# Tuning a helical minibinder against a DUF6438 protein

The target was a DUF6438 domain-containing protein from Hymenobacter, possibly just one domain of it.

Target sequence: MSLLNSCSTARPDATTANATSNATPAVVTAQLTAVQQTAEPVLLFEKTPCFGPCPVYKATIYADGRVQYEGEQNVPLIGKHALRLPADTVTYIRRQAESMGFGSLRSAYSQNVTDLPSTYLTLRQPDGSLKEVRVEGGAPAELEKLLAYIHRHIKQIAVAKN

Starting binder: QTLEEGAQLRRETHGEATYQEFVQLKKEYEKVRDQYRRNKYLKGAKPSKKQKRLLKKILKLLEKFAQ

Predicted complex (target, then binder):
Amino acid sequence: MSLLNSCSTARPDATTANATSNATPAVVTAQLTAVQQTAEPVLLFEKTPCFGPCPVYKATIYADGRVQYEGEQNVPLIGKHALRLPADTVTYIRRQAESMGFGSLRSAYSQNVTDLPSTYLTLRQPDGSLKEVRVEGGAPAELEKLLAYIHRHIKQIAVAKN
Amino acid sequence: QTLEEGAQLRRETHGEATYQEFVQLKKEYEKVRDQYRRNKYLKGAKPSKKQKRLLKKILKLLEKFAQ
């Protein structure tokens, strides 16, 4: 018969602890997933300096569309601001990344031109971990299109707030 | 114009020493960021103090280019 039933027959005298240990992995996973979706970001996006007037900002984005934005230089909105993207836009970005196999991409795409800006995209993976890719150039076309899409939407809400 | 062409002109205009300082700070920023991000249990919402300090140095260096 099932060995799993034997493993779950812990003594009743630790009933609260056994109830905690008998809490199914799905229940614990659901609680952690909910906390990550509401309390922790799912998308971080940063554009870094070039040797010139390139946009410099970062955005921390949550599954519900909350955006913690900080504009540093050469952007329509300077400083720290709470902005909002449509939640469907965030979902779309995450689906496009999953469809292209973002989790399997290299950690960096660079063309050894050190005075160019970098774009960092960090995404919460299905297993709850963070995957970050730095792009300076030479990334797959699908990733470059996604980065432009994200930048455009952040710029739109930054312009609207300004 | 490409970013490379614009950067080359600014390098020629503003001097090799400023350019090399930018490159050095940028490389250090990238290194610090890569190390910070590798811990999958970090929330990732807040940069480390070292990341913030390096970015501020870079932005100060580039202040002459900002509008």

All structures and binding effects described here were predicted by computation, not measured in a laboratory.

The binder had 67 residues in three helices, all of which met the target. Its Arg10, Thr18, Tyr19, Phe22, Leu62 and Phe65 gathered around Phe51, in a target loop that also presented Pro49 and Gly52. The first and second helices lay against another target loop, from Thr114 to Leu116. Further along the second helix, Tyr29, Glu30, Arg33 and Arg37 faced strands carrying the target's Glu46, Tyr120, Glu132 and Arg134.

Each trial mutated the running best, initially this starting design, and was compared with it.

## 1. Tyr19→Met and Ile58→Tyr

Tyr19 lay against the target's Phe51 and Asp115 and hydrogen-bonded to Thr114, while Ile58 touched the target's Pro49. For this variant, predicted binding deteriorated, and it was dropped.

The binder shifted, with Met19 keeping only Asp115 and Tyr58 finding no lasting partner. Methionine has neither tyrosine's ring nor its hydroxyl, a plausible cost, although either mutation could have been responsible.

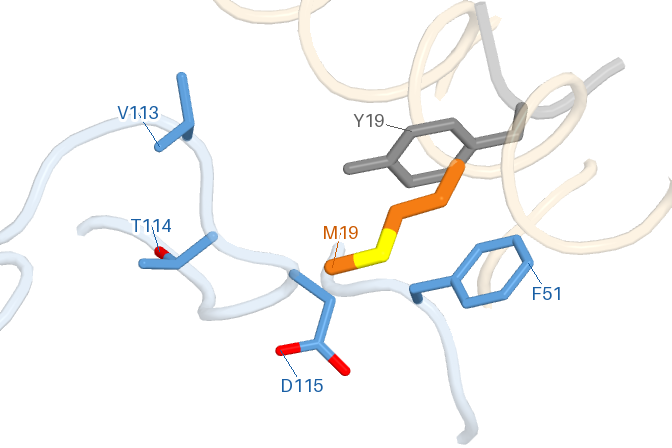
Tyr19→Met near the target's Phe51, Thr114 and Asp115, with the old side chain gray, the new one orange and target residues blue. In every panel, a dashed line is a polar contact in that particular model; the text goes by what most predictions agree on, which may be fewer bonds.

## 2. Leu3→Met and Leu62→Phe

Leu3 rested on the target's Leu116 and Pro117, and Leu62 on its Pro49 and Phe51. The predicted outcome for binding was an improvement, and both mutations entered the running best.

Met3 kept Leu116 and Phe62 kept Pro49. As the binder resettled, its Arg10 formed a salt bridge with the target's Asp115, and its His14 reached Phe51. Aromatic rings fit well against proline, but the gain may equally have come from the new placement.

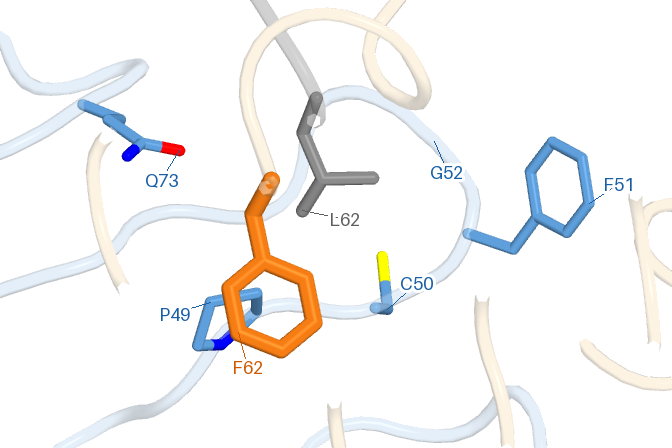
Leu62→Phe beside the target's Pro49, Phe51 and Gly52.

## 3. Leu42→Phe and Phe65→Asn

In the running best, Leu42 touched the target's Leu130. Phe65 leaned on the target's Phe51 and shared a backbone hydrogen bond with Gly52. The computed outcome for engagement of the target was a loss, so neither mutation was kept.

Phe42 still met Leu130, though the binder's Tyr41 no longer did, and Asn65 lost its hold on the target. A small polar amide probably covered Phe51 poorly.

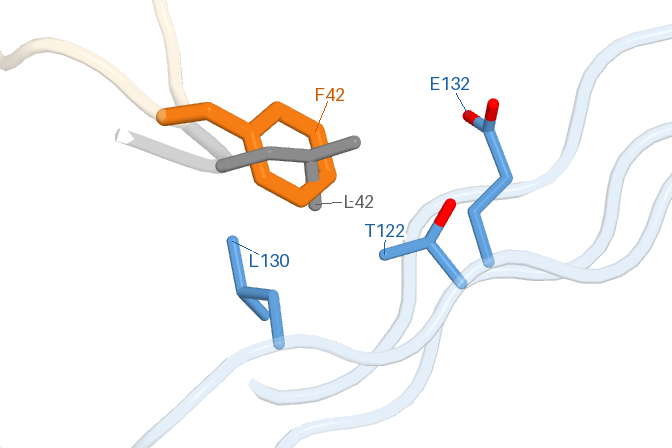
Leu42→Phe near the target's Thr122, Leu130 and Glu132.

## 4. Phe22→Gly and Arg37→Ala

Phe22 nestled against the target's Cys50, Phe51 and Asp115. Arg37 hydrogen-bonded to the target's Thr122 and formed a salt bridge with Glu132. After these mutations, the binder was predicted to bind more loosely, and the running best stood.

Gly22 only grazed Phe51, and Ala37 had no persistent contact. Glycine removes the whole side chain and tends to destabilize helices, making position 22 the likelier culprit.

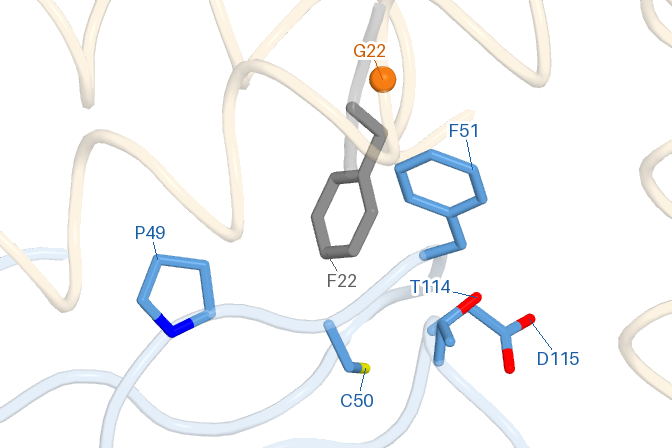
Phe22→Gly beside the target's Cys50, Phe51 and Asp115.

## 5. Arg10→Gln and Phe62→Leu

Arg10 touched the target's Phe51 and paired with Asp115, while Phe62 covered its Pro49. The predicted binding verdict was unfavorable, and the variant was set aside.

Gln10 kept Phe51 but, being neutral, could not form the salt bridge. Leu62 regained Phe51 as the binder moved, while the binder's His14 lost it. This undid several features gained in trial 2, without showing which mattered most.

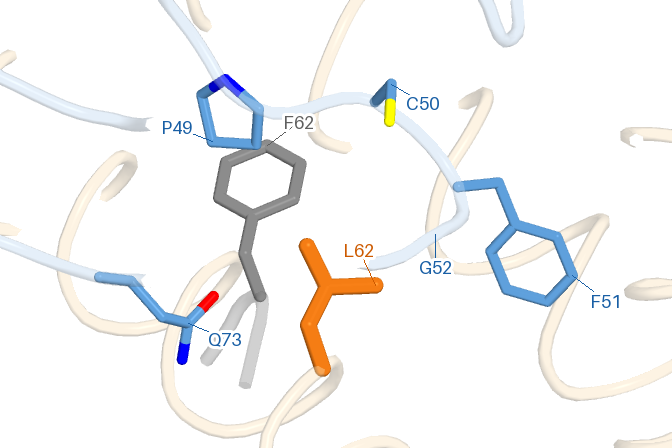
Phe62→Leu beside the target's Pro49, Phe51 and Gly52.

## 6. Arg37→Gln and Ala66→Arg

Arg37 engaged the target's Thr122 and Glu132, whereas Ala66 only brushed its Gly52, Pro53 and Asn74. Computed binding persisted about unchanged, and neither mutation was carried forward.

Gln37 made faint contact with the target's Leu44 and Glu132, and Arg66 stayed as peripheral as the alanine. The Arg37 salt bridge thus appeared dispensable, perhaps because water competes well for exposed charges.

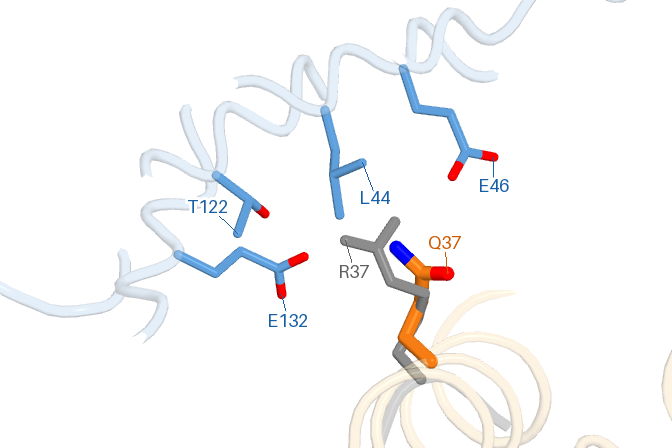
Arg37→Gln near the target's Leu44, Thr122 and Glu132.

## 7. Val23→Leu and Asn39→Glu

Val23 touched the target's Thr114, and Asn39 had no regular partner on the target. The modelled outcome for binding was essentially no change, leaving the running best in place.

The longer Leu23 reached Asp115 as well as Thr114, while Glu39 stayed clear. Extra nonpolar contact with a charged residue apparently offered little.

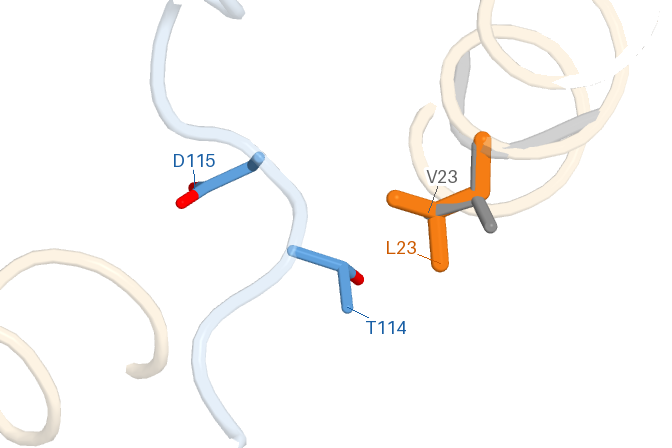
Val23→Leu next to the target's Thr114 and Asp115.

## 8. Glu30→Ile and Lys52→Gln

Glu30 formed a salt bridge with the target's Arg134 but also sat near the like-charged Glu136. The binder's Lys52 similarly lay close to the target's Lys80. Predicted engagement of the target stayed about level, and the pair was not adopted.

Ile30 merely skimmed the target, and Gln52 made no consistent contact. Relief from repulsion may have offset the lost salt bridge.

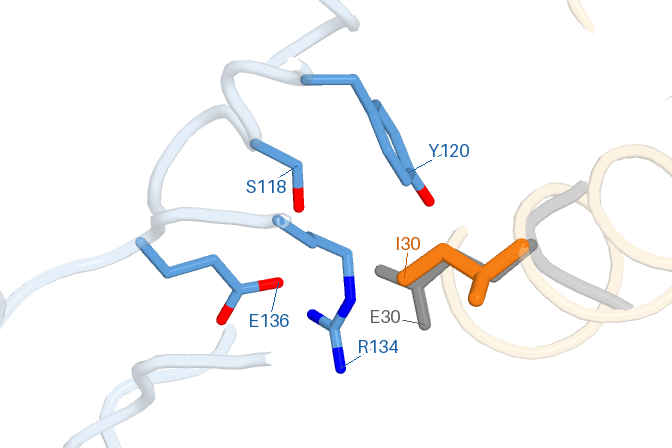
Glu30→Ile near the target's Tyr120, Arg134 and Glu136.

## 9. Arg37→Met and Lys52→Glu

Arg37 still bonded to the target's Thr122 and Glu132, and Lys52 still faced its Lys80. After these mutations, the binder was predicted to bind more tightly, and this variant became the running best.

Met37 lightly touched the target's Leu44, Thr122 and Glu132, and Glu52 was only marginally in reach of Lys80. Glutamine at either position had brought no gain in earlier pairs, so methionine's nonpolar chain or the outright charge reversal may have helped. Such faint contacts could not settle which.

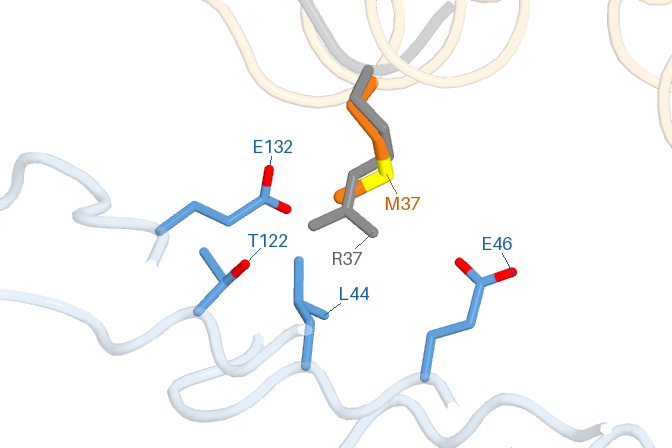
Arg37→Met near the target's Leu44, Thr122 and Glu132.

## 10. Met3→Pro and Gln51→Asn

Met3 by now rested on the target's Val113, while the binder's Gln51 had no stable contact. The computed binding verdict was favorable, and both mutations were carried forward.

Pro3 also rested on Val113, and Asn51 remained off the interface, so the contacts did not explain the gain. Proline can suit a helix's first turn and may have steadied it.

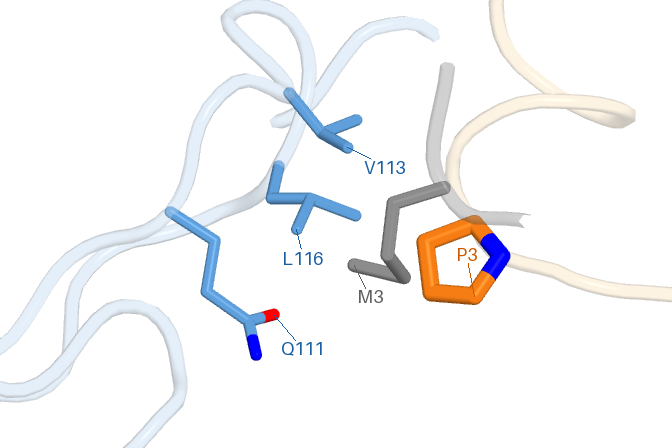
Met3→Pro near the target's Gln111, Val113 and Leu116.

## 11. Arg33→Asp and Phe62→Tyr

Arg33 lay against the target's Tyr120 and formed salt bridges with Glu46 and Glu132. Phe62 covered the target's Pro49. Predicted binding deteriorated sharply, and the variant was discarded.

No reliable bound arrangement emerged, so new contacts could not be read. Aspartate would have put a negative charge between the target's glutamates, a likely source of repulsion, though the added hydroxyl of Tyr62 could not be cleared of blame.

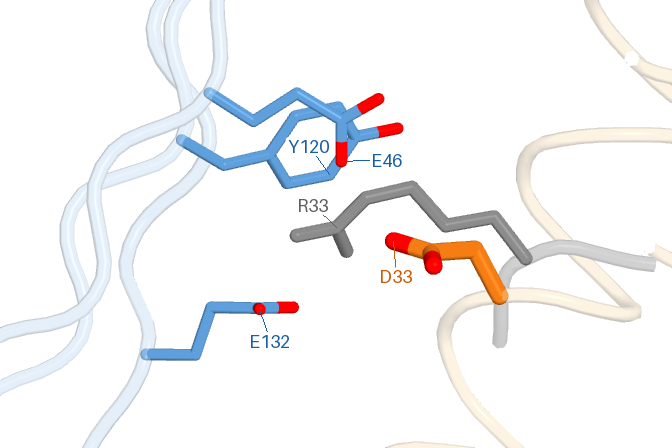
Arg33→Asp near the target's Glu46, Tyr120 and Glu132, with the variant laid onto the earlier design's pose.

## 12. Arg10→His and Glu52→Arg

Arg10 touched the target's Phe51 and paired with Asp115, while Glu52 held no lasting contact. The expected outcome for binding was a decline, and the running best was retained.

His10 met the target's Phe51 and Gly52 and hydrogen-bonded to the Phe51 backbone, while the binder's Arg11 took over the Asp115 salt bridge. Arg52 found no partner. The substitute bridge may have been poorer, or the restored positive charge at position 52 may have been unwelcome near the target's Lys80.

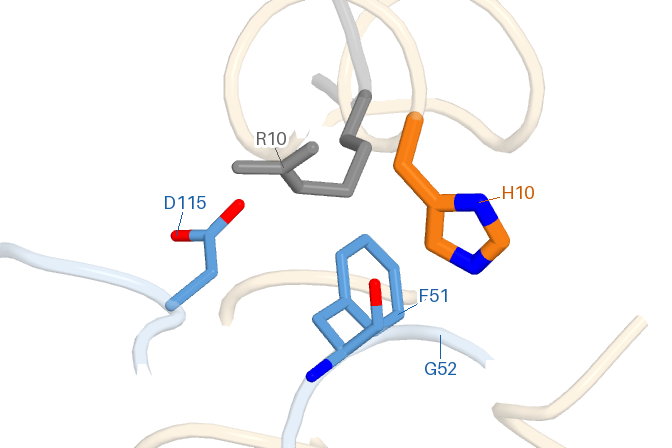
Arg10→His beside the target's Phe51, Gly52 and Asp115.

## 13. Tyr29→Lys and Leu59→Phe

Tyr29 hydrogen-bonded to the target's Glu46 and touched Thr48. Leu59 met the target's Pro49 and Glu72, with a backbone hydrogen bond to Gln73. The computed outcome for engagement of the target was a large loss, and neither mutation was kept.

Lys29 retained Thr48 but did not pair with Glu46, despite its complementary charge. Phe59 lay against Pro49 and Val56, giving up Glu72 and Gln73. Losing hydrogen bonds on both helices probably contributed.

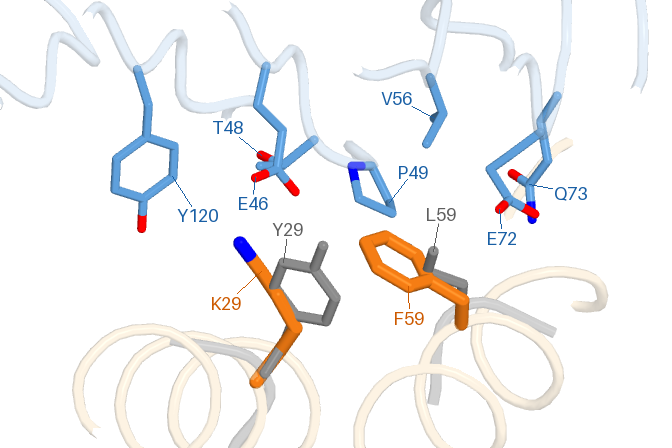
Leu59→Phe and Tyr29→Lys among the target's Glu46, Thr48, Pro49, Val56 and Gln73.

## 14. Glu4→Gln and Phe22→Leu

Glu4 touched the target's Val113, and Phe22 sat against its Cys50, Phe51 and Asp115. After these mutations, the binder was expected to bind more loosely, so the running best stayed.

Gln4 lost Val113, and Leu22 kept only Phe51. The binder's His14 and Thr18 came away from Phe51 as its Val23 and Lys26 moved in. Together with trial 4, this suggested that position 22 needed a broad ring to span both target loops.

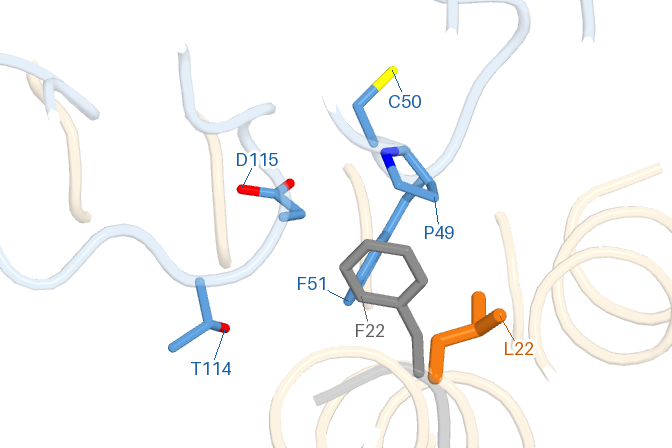
Phe22→Leu beside the target's Cys50, Phe51 and Asp115.

## 15. His14→Tyr and Arg33→Trp

His14 touched the target's Phe51, and Arg33 bridged its Glu46 and Glu132 alongside Tyr120. The predicted binding verdict was strongly unfavorable, and the variant was dropped.

The complex could not be modelled with confidence. Tryptophan is bulky and uncharged, so it could not have replaced the salt bridges. As in trial 11, losing Arg33 seemed the likeliest cause, although its accompanying mutation might also have interfered.

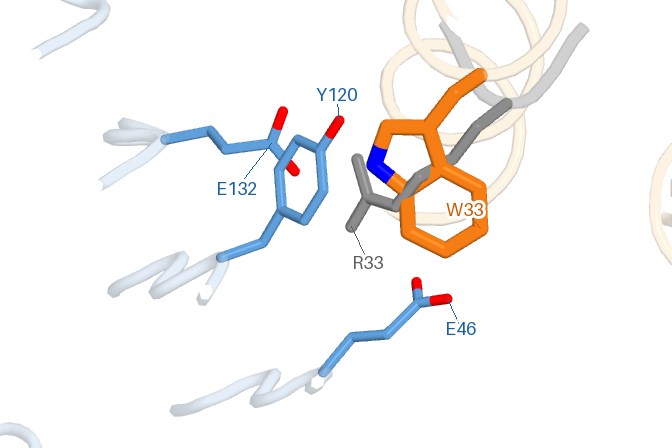
Arg33→Trp near the target's Glu46, Tyr120 and Glu132, with the variant laid onto the earlier design's pose.

## 16. Pro3→Val and Lys26→Asn

Pro3 rested on the target's Val113. Lys26 hydrogen-bonded to the target's backbone at Thr114 and Leu116 and formed a salt bridge with Glu136. Modelled binding deteriorated, and the variant was not adopted.

Val3 touched Gln111 and Val113, while Asn26 kept only the bond to Thr114. The binder's Tyr19 also lost its hydrogen bond there. Asparagine was probably too short, besides lacking a charge, to tie the loop to Glu136.

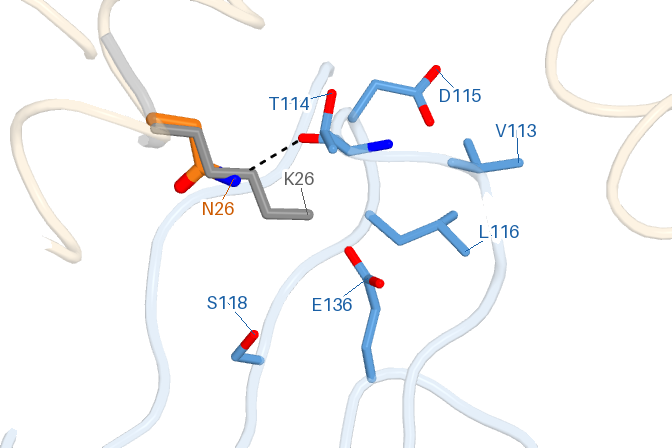
Lys26→Asn near the target's Thr114, Leu116 and Glu136.

## The best design

The best design came from trial 10 and carried Leu3→Pro, Arg37→Met, Gln51→Asn, Lys52→Glu and Leu62→Phe. It was predicted to bind far better than the start, with a confidently modelled interface.

Final binder: QTPEEGAQLRRETHGEATYQEFVQLKKEYEKVRDQYMRNKYLKGAKPSKKNERLLKKILKLFEKFAQ

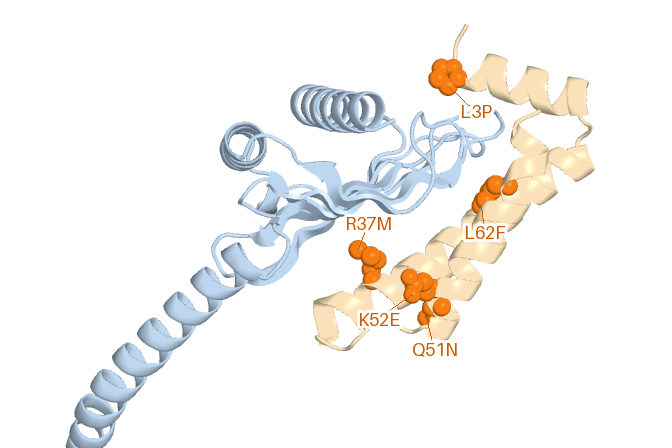
The whole final complex, with the target pale blue, the binder pale orange and side chains that differ from the start as orange spheres.

## What this target wants from a binder

Because mutations came in pairs, each positional preference remains an inference. The predictions favored aromatic cover for the target's Pro49–Gly52 loop, from the binder's Tyr19, Phe22, Phe62 and Phe65. They also favored long, positive side chains facing the target's acids: Arg10 at Asp115, Lys26 at Glu136, and especially Arg33 between Glu46 and Glu132. Tyr29 and Leu59 were best left in place, with their hydrogen bonds to the target's Glu46 and Gln73.

At the binder's edges, the predictions favored Pro3, Met37 and Glu52, while positions 23, 30, 39 and 66 seemed tolerant. They argued against shrinking the aromatics, shortening Arg10 or Lys26, placing an acid or a bulky ring at position 33, and returning a positive charge to position 52.